# Shaping a minibinder against endoribonuclease YbeY

The binder covers a surface of YbeY from Desulfobacteria where a helix, neighbouring strands and loops present hydrophobic side chains among charged ones.

Target sequence: MEIQIKSVRRIQGLKKELIARMMEKALKDLGCDDSELSILITGDKEIHELNMGYLKRDKPTNVLAFPMNEEGYDVNTLMLGDIVISAETAKREALEMGITLRHRACELLVHGLLHLMGYDHEISEKEEKRMQREEKRLLAVIMED

Starting binder, 63 residues: SLAELFRLIMKAEDNKAYIEFLLQRFFREARREGKDRERLAEQLLREATPEQAEIIRRWVRDN

The predicted pose of the binder on its target:
């Protein structure tokens, strides 16, 4: 299991070592003990550039997921892909939602991870509920002491 | 695409962590397309500023 974390911007209360431990727990829970994952913690400028310039997407820019394969998750893939979050957006959303920055960052990371695992909330209402249940479950796993 | 990732790298100024992330994506995509790693590194270095070039050379050496 290898989790690479790069940070353009320091997030108060959310250190790279903590993110690594939380995401290791998530990968272990999902049975991805041999998998690799890359995480970029950046700002609004960089995530916007990635979303517009690379993905050509008109979606919210708080979290992006870049699967290793364009077709989505493959059980034989050791490298899952990359998750990108904007620390600036996560901080604003945490304040607006009345939750900690740590909590919001975990929500975004879990959301991105499940997209790398092949979940897609846009296929149907059934798949949306399935993804939401797994998001809630996995968030509890990684925020557990 | 490689062309889009190339552009993003050149726009990243001297942001080391962001450039390293983009390089990782760039060379993974290049590997899947069967492109020559050394030739692509030379192309990046030709367009890079001195600060970017230092980051790129170090990354290519270490990865």
């Amino acid at each position: 299991m290898e989790i690479q974390i790069k940070s353009v911007r320091r997030i108060q209360g959310l250190k790279k070592e903590l993110i690594a431990r939380m995401m290791e727990k998530a990968l272990k829970d999902l049975g991805c003990d041999d998998s690799e994952l890359s995480i970029l913690i950046t700002g609004d400028k960089e995530i916007h550039e990635l979303n517009m310039g690379y993905l050509k997407r008109d979606k919210p820019t708080n979290v992006l997921a870049f699967p290793m394969n364009e077709e989505g998750y493959d059980v034989n893939t050791l490298m899952l892909g990359d998750i990108v979050i904007s620390a600036e957006t996560a901080k604003r959303e945490a304040l607006e939602m009345g939750i900690t920055l740590r909590h919001r960052a975990c929500e975004l990371l879990v959301h991105g991870l499940l997209h790398l695992m092949g979940y897609d909330h846009e296929i149907s209402e059934k798949e949306e509920k399935r993804m939401q249940r797994e998001e809630k479950r996995l968030l509890a796993v990684i925020m557990e002491d | 695409s490689l062309a889009e990732l190339f552009r993003l790298i050149m726009k990243a100024e001297d942001n080391k962590a962001y450039i390293e992330f983009l390089l990782q994506r760039f060379f993974r995509e290049a590997r899947r397309e069967g492109k020559d790693r050394e030739r692509l590194a030379e192309q990046l270095l030709r367009e890079a500023t001195p600060e970017q070039a230092e980051i790129i050379r170090r990354w290519v050496r270490d990865n």

All structures and outcomes here are computed predictions, untested by experiment. Each trial makes swaps in the binder and is compared with the running best, initially the starting design.

## Trial 1

Would A to Y at position 17 and Y to N at position 18 tighten or loosen the grip?

Prediction: Loosen it. In the binder's second helix, A17 originally touches target V8, while Y18 meets target L40, E46 and L50 and hydrogen-bonds to E49. The variant cannot be placed reliably, so its contacts are unknown.

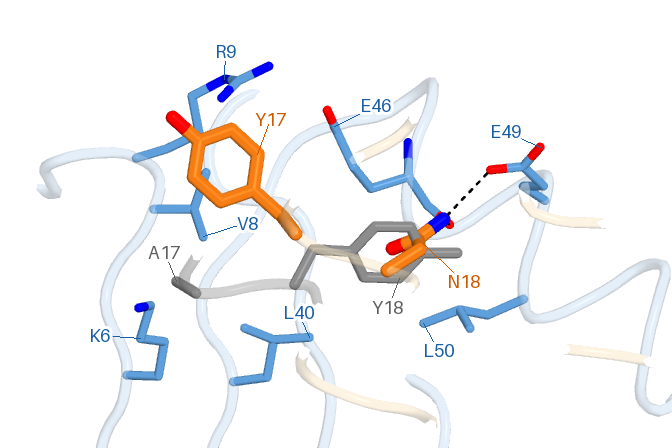
Binder swaps at 17 and 18 near target V8, L40 and L50, with old side chains gray, new ones orange and target residues blue. In every panel, a dashed line is a polar contact in that particular model; the description keeps to bonds found in a majority of the models.

## Trial 2

With E to Q at position 4, Y to K at position 18 and R to K at position 32, is the binder a weaker or stronger partner?

Prediction: Much weaker, it appears. Its placement is uncertain. Neutral glutamine cannot reproduce the first helix's salt bridge to target K56, and lysine lacks tyrosine's ring.

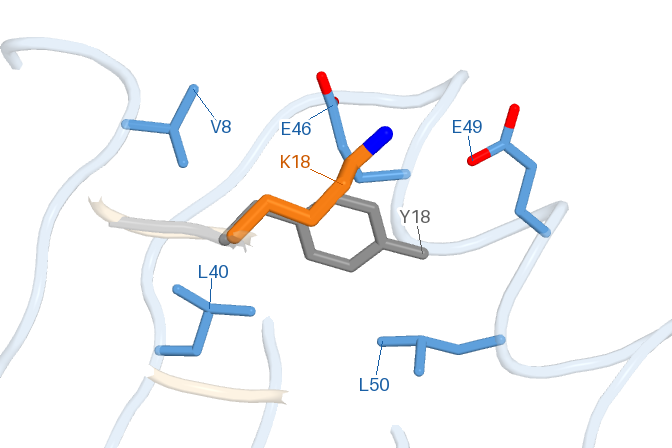
Y to K at position 18, overlaid on the earlier pose, near target E46 and L50.

## Trial 3

Does Y to S at position 18, with E to D at position 20 and F to M at position 21, retain, exceed or fall short of the running best's binding?

Prediction: It falls far short. No dependable arrangement emerges. Removing the rings of Y18 and F21, both against target L40, plausibly strips the hydrophobic centre.

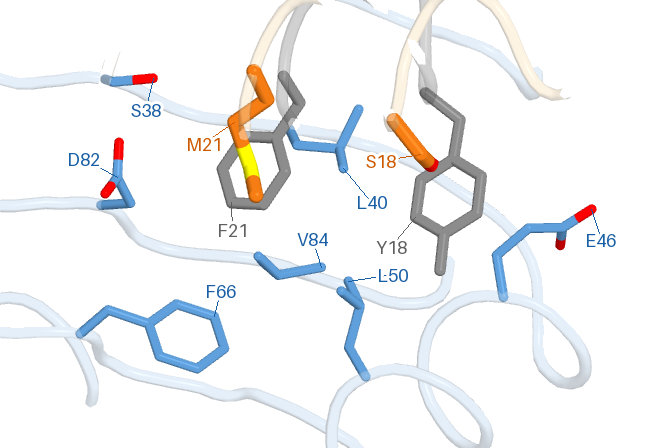
Swaps at 18 and 21 near target L40, L50 and V84.

## Trial 4

True or false: E to D at position 4, L to R at position 8 and E to S at position 29 weaken binding.

Prediction: True. The original residues meet target K56, E49 and Y54, respectively. The variant's position is unresolved, leaving the cause unclear.

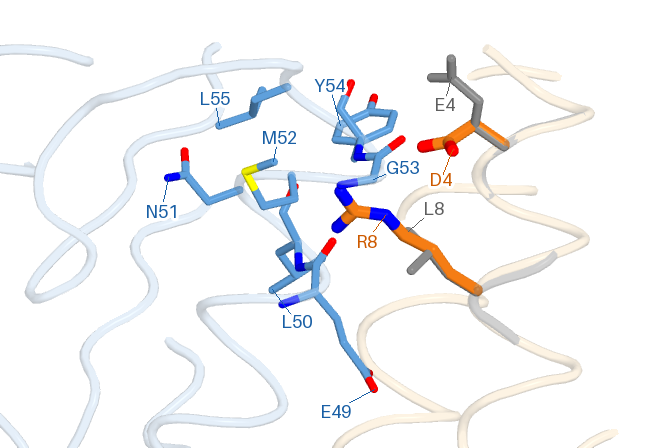
Swaps at 4 and 8, overlaid on the earlier pose, near target E49 and Y54.

## Trial 5

Could you say whether A to G at position 17, Y to L at position 18 and R to A at position 39 favour binding?

Prediction: No, they are unfavourable. G17 only grazes target V8. L18 keeps contact with target E46 and L50 but gives up L40 and the E49 hydrogen bond. Position 39, in the third helix, stays off the interface.

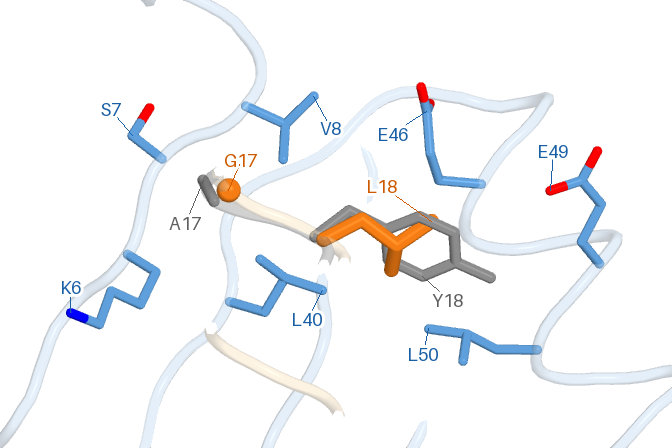
Swaps at 17 and 18 near target V8, L40 and L50.

## Trial 6

Would A to V at position 17 and Y to L at position 18 tighten or loosen the grip?

Prediction: Tighten it. V17 extends alanine's contact with target V8 to L40 and E46, while L18 lies against target E49 and L50. Since trial 5 also has L18, valine probably makes the difference, covering surface that tyrosine vacates. This becomes the running best.

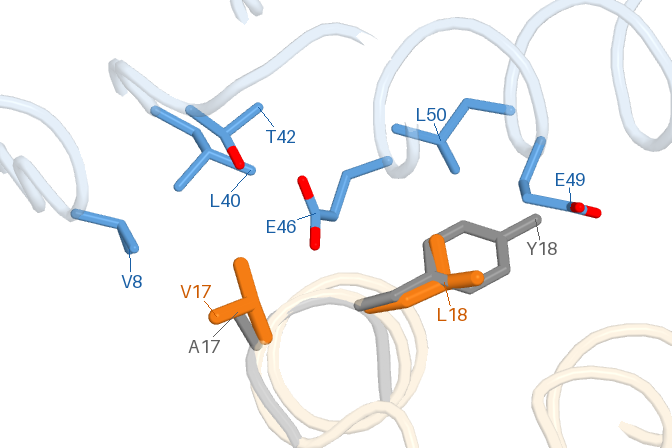
Swaps at 17 and 18, old binder overlaid on the new pose, near target V8, L40 and L50.

## Trial 7

Do F to Q at position 21, Q to R at position 24 and R to L at position 25 make a weaker or stronger partner?

Prediction: Weaker, it appears. Q21 loses the ring's contacts with target F66 and V84. L25 surrenders hydrogen bonds and a salt bridge to target D82. New bonds from Q21 and R24 to that aspartate apparently cannot compensate.

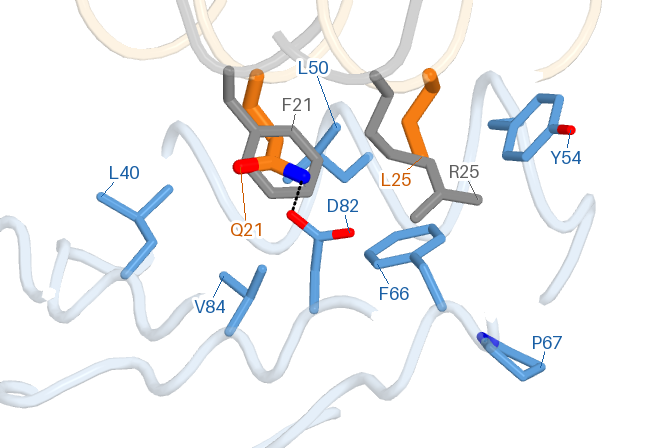
Swaps at 21 and 25 near target F66, D82 and V84.

## Trial 8

With L to Y at position 22 and R to L at position 25, is binding retained, exceeded or reduced?

Prediction: Retained. Y22 touches target L50 as leucine does. L25 keeps only target F66, so arginine's polar bonds seem dispensable here. Neither swap is kept.

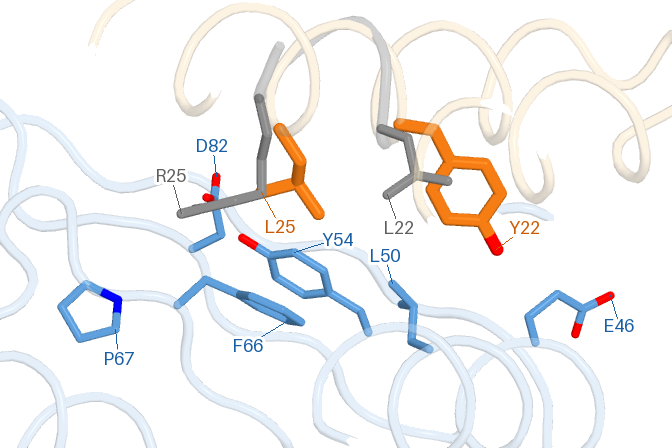
Swaps at 22 and 25 near target L50, F66 and D82.

## Trial 9

True or false: L to G at position 22 and E to Y at position 29 weaken binding.

Prediction: False; the variant binds more tightly. Where E29 merely brushes target M68, Y29 rests against it and hydrogen-bonds to its backbone. G22 gives up target L50, while binder F21 trades target L40 for Y54. Either swap could be responsible, and both enter the running best.

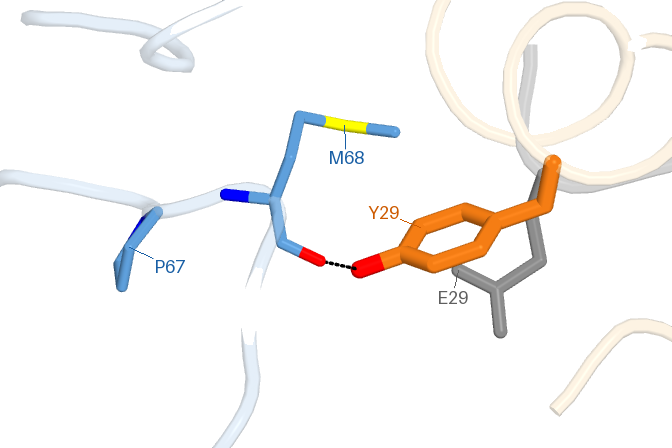
E to Y at position 29 beside target P67 and M68.

## Trial 10

Are V to A at position 17, R to L at position 25 and Y to M at position 29 favourable for binding?

Prediction: No, strongly unfavourable. A17 scarcely reaches target V8 and L40, L25 loses the polar bonds, and M29 lets go of target M68. The binder shifts, perhaps because several anchors weaken together.

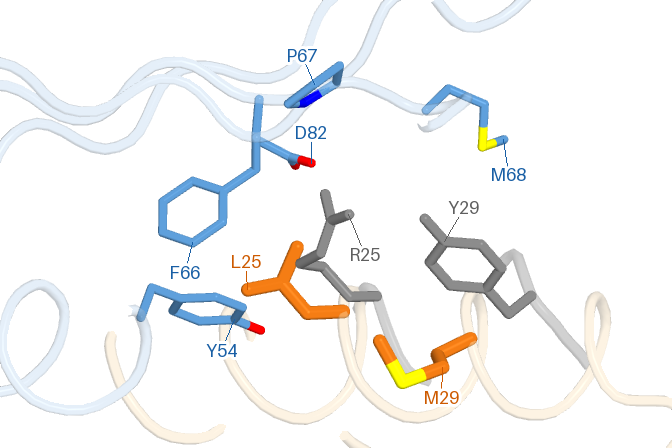
Swaps at 25 and 29 near target F66, M68 and D82.

## Trial 11

Would E to P at position 4, Y to Q at position 29 and E to Q at position 42 tighten or loosen the grip?

Prediction: Neither, likely. The salt bridge to target K56 disappears and Q29 only skims target M68, though binder R32 now leans on that methionine, possibly compensating. Position 42 makes no lasting contact. The running best stands.

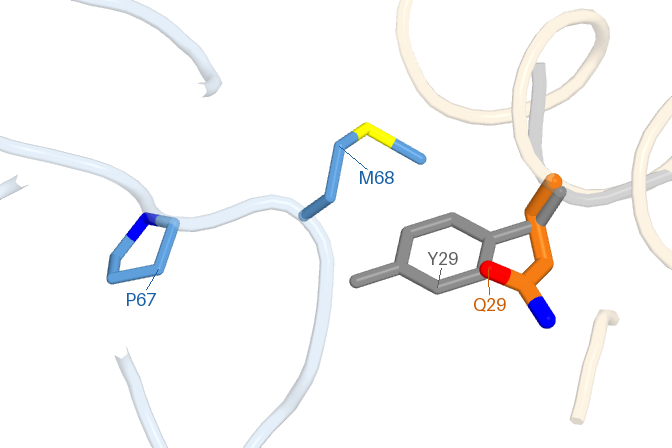
Y to Q at position 29 beside target P67 and M68.

## Trial 12

Do E to P at position 4 and Q to K at position 24 make a weaker or stronger partner?

Prediction: Weaker, it appears. K24 keeps glutamine's hydrogen bond to target S38 but loses the one to D82. P4 again drops target K56, which trial 11 tolerates, so suspicion falls on lysine.

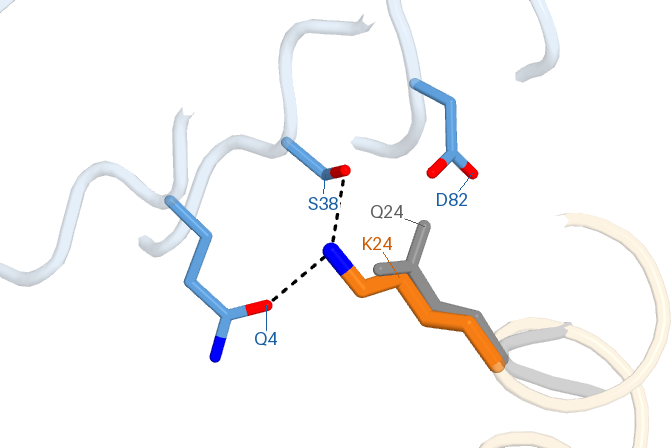
Q to K at position 24 near target Q4, S38 and D82.

## Trial 13

With E to P at position 4 and R to L at position 25, is binding retained, exceeded or reduced?

Prediction: Retained. P4 touches target Y54 and L25 touches target F66. Both salt bridges go, perhaps offset as binder F21 regains target L40 and Y29 bonds to the target's P67 backbone. Neither swap is kept.

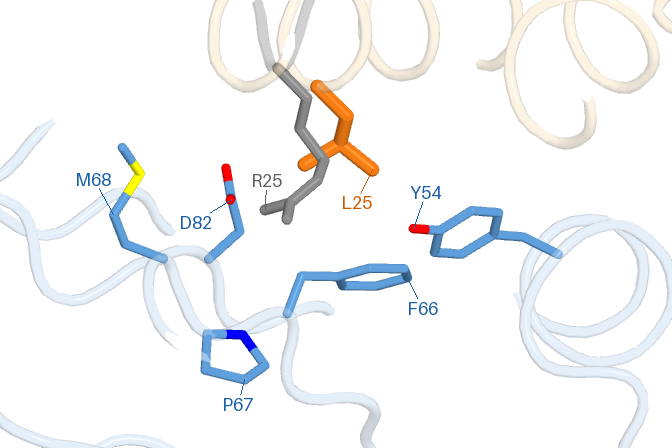
R to L at position 25 near target F66, P67 and D82.

## Trial 14

True or false: G to M at position 22 and R to K at position 25 weaken binding.

Prediction: True, greatly. M22 gains contact with target L50 and Y54. K25 still pairs with target D82 but loses F66 and the backbone bonds. Leucine sometimes sheds those bonds harmlessly, so the contacts leave this drop largely unexplained.

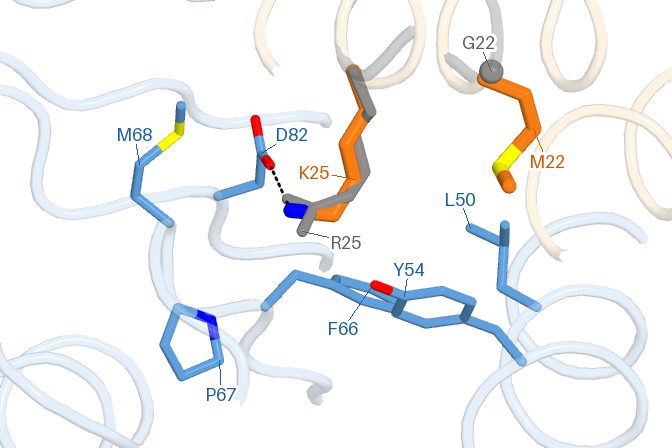
Swaps at 22 and 25 near target L50, Y54 and D82.

## Trial 15

Are L to M at position 8 and F to L at position 21 favourable for binding?

Prediction: No, strongly unfavourable. M8 keeps target Y54 but loses G53, and L21 no longer reaches target V84. Leucine may be too small for this hydrophobic patch, although both swaps could contribute.

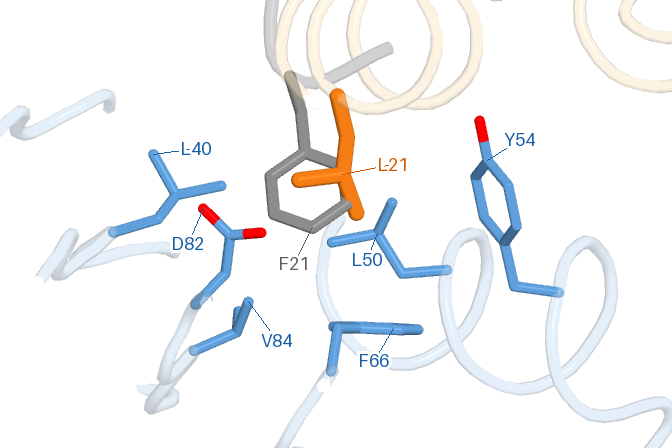
F to L at position 21 near target L50, F66 and V84.

## Trial 16

Would N to H at position 15, F to Y at position 21 and Y to M at position 29 tighten or loosen the grip?

Prediction: Loosen it greatly. The variant has no trustworthy placement. The swaps put at risk the binder loop's hydrogen bond to target E46, the central ring's fit and the hold on target M68.

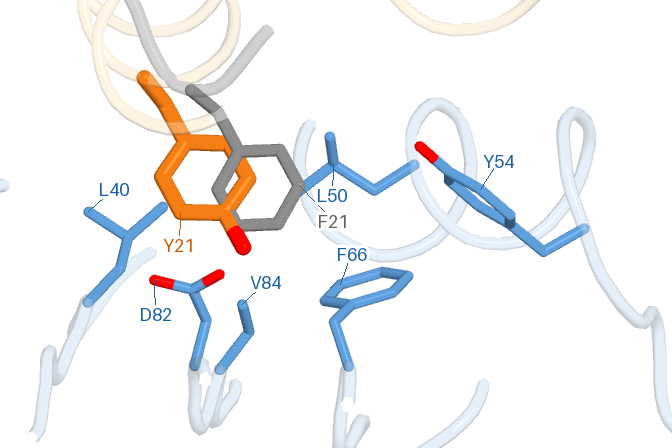
F to Y at position 21 near target L50, F66 and V84.

## Trial 17

Do E to W at position 4, E to D at position 20 and Y to I at position 29 make a weaker or stronger partner?

Prediction: Stronger, it appears. W4 exchanges the salt bridge to target K56 for contact with G53, Y54 and F66. D20 preserves a salt bridge to target K6, and I29 touches target M68 without tyrosine's hydrogen bond. Burying tryptophan's broad ring plausibly helps, though no variant isolates it. All three enter the running best.

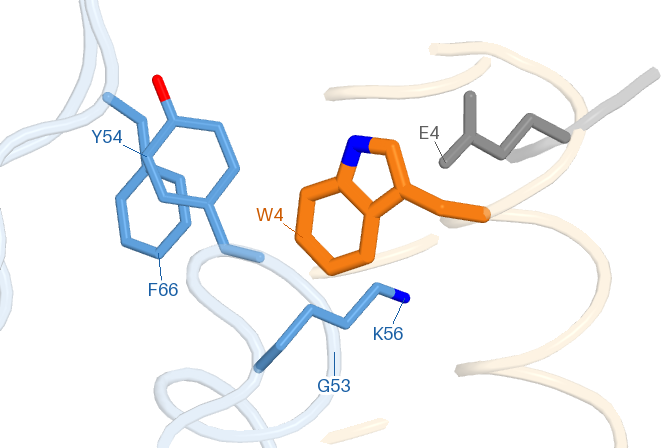
E to W at position 4 near target G53, Y54, K56 and F66.

## Trial 18

With W to P at position 4 and R to L at position 25, is binding retained, exceeded or reduced?

Prediction: Sharply reduced. P4 cannot reach target F66, L25 loses the polar bonds, and the binder shifts. The same pair of residues is neutral in trial 13, suggesting that tryptophan offers more than glutamate.

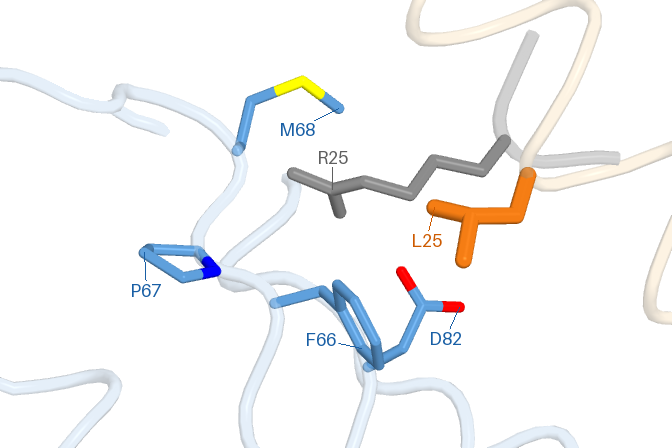
R to L at position 25 near target F66, P67 and D82.

## Trial 19

True or false: L to P at position 8 and F to Y at position 21 weaken binding.

Prediction: True, greatly. Where this variant sits is uncertain. Proline may distort the first helix where L8 meets target L50, and tyrosine may push a hydroxyl into a hydrophobic patch.

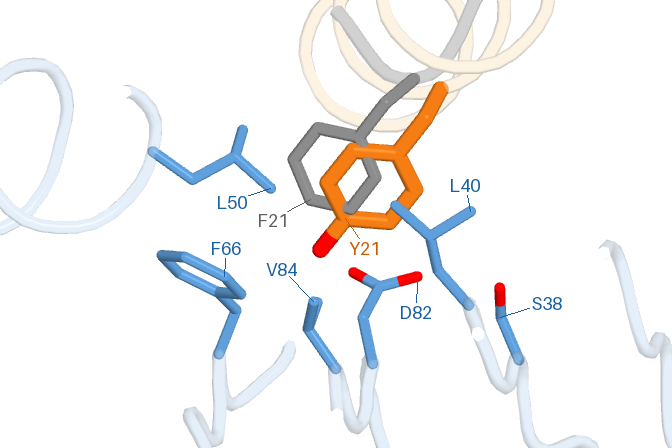
F to Y at position 21 near target L40, F66 and V84.

## What this target wants

The overall best comes from trial 17 and includes the swaps of trials 6 and 9. It is predicted to bind far better than the start, with a confidently modelled interface.

Final binder: SLAWLFRLIMKAEDNKVLIDFGLQRFFRIARREGKDRERLAEQLLREATPEQAEIIRRWVRDN

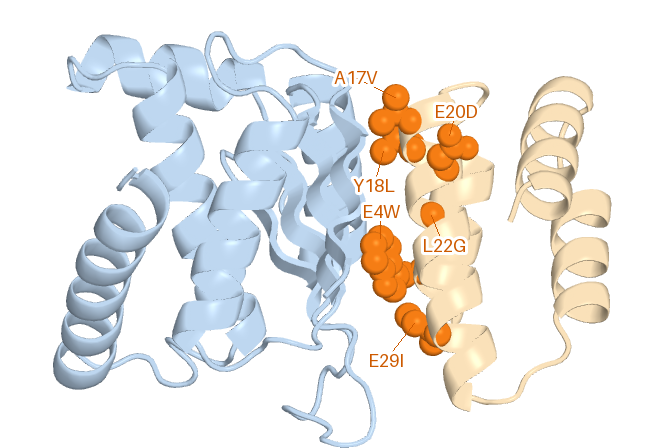
The final complex, target pale blue and binder pale orange, with side chains that differ from the start as orange spheres.

The predictions favour a hydrophobic centre: phenylalanine at binder position 21 against target L40, L50, F66 and V84, flanked by valine at 17 and leucines at 8 and 18. At the edges, they favour tryptophan at 4 beside target Y54 and F66, and isoleucine or tyrosine at 29 against target M68.

Polar contacts complete the modelled interface: binder N15 with target E46, an acid at 20 with target K6, binder Q24 with target Q4, and binder R25 and R28 with target D82. Arginine is the safer choice at 25, where leucine is tolerated only in some combinations.

The predictions discourage replacing F21, shrinking V17, putting polar residues at 18 or placing a positive charge at 24, though these lessons all come from combined swaps.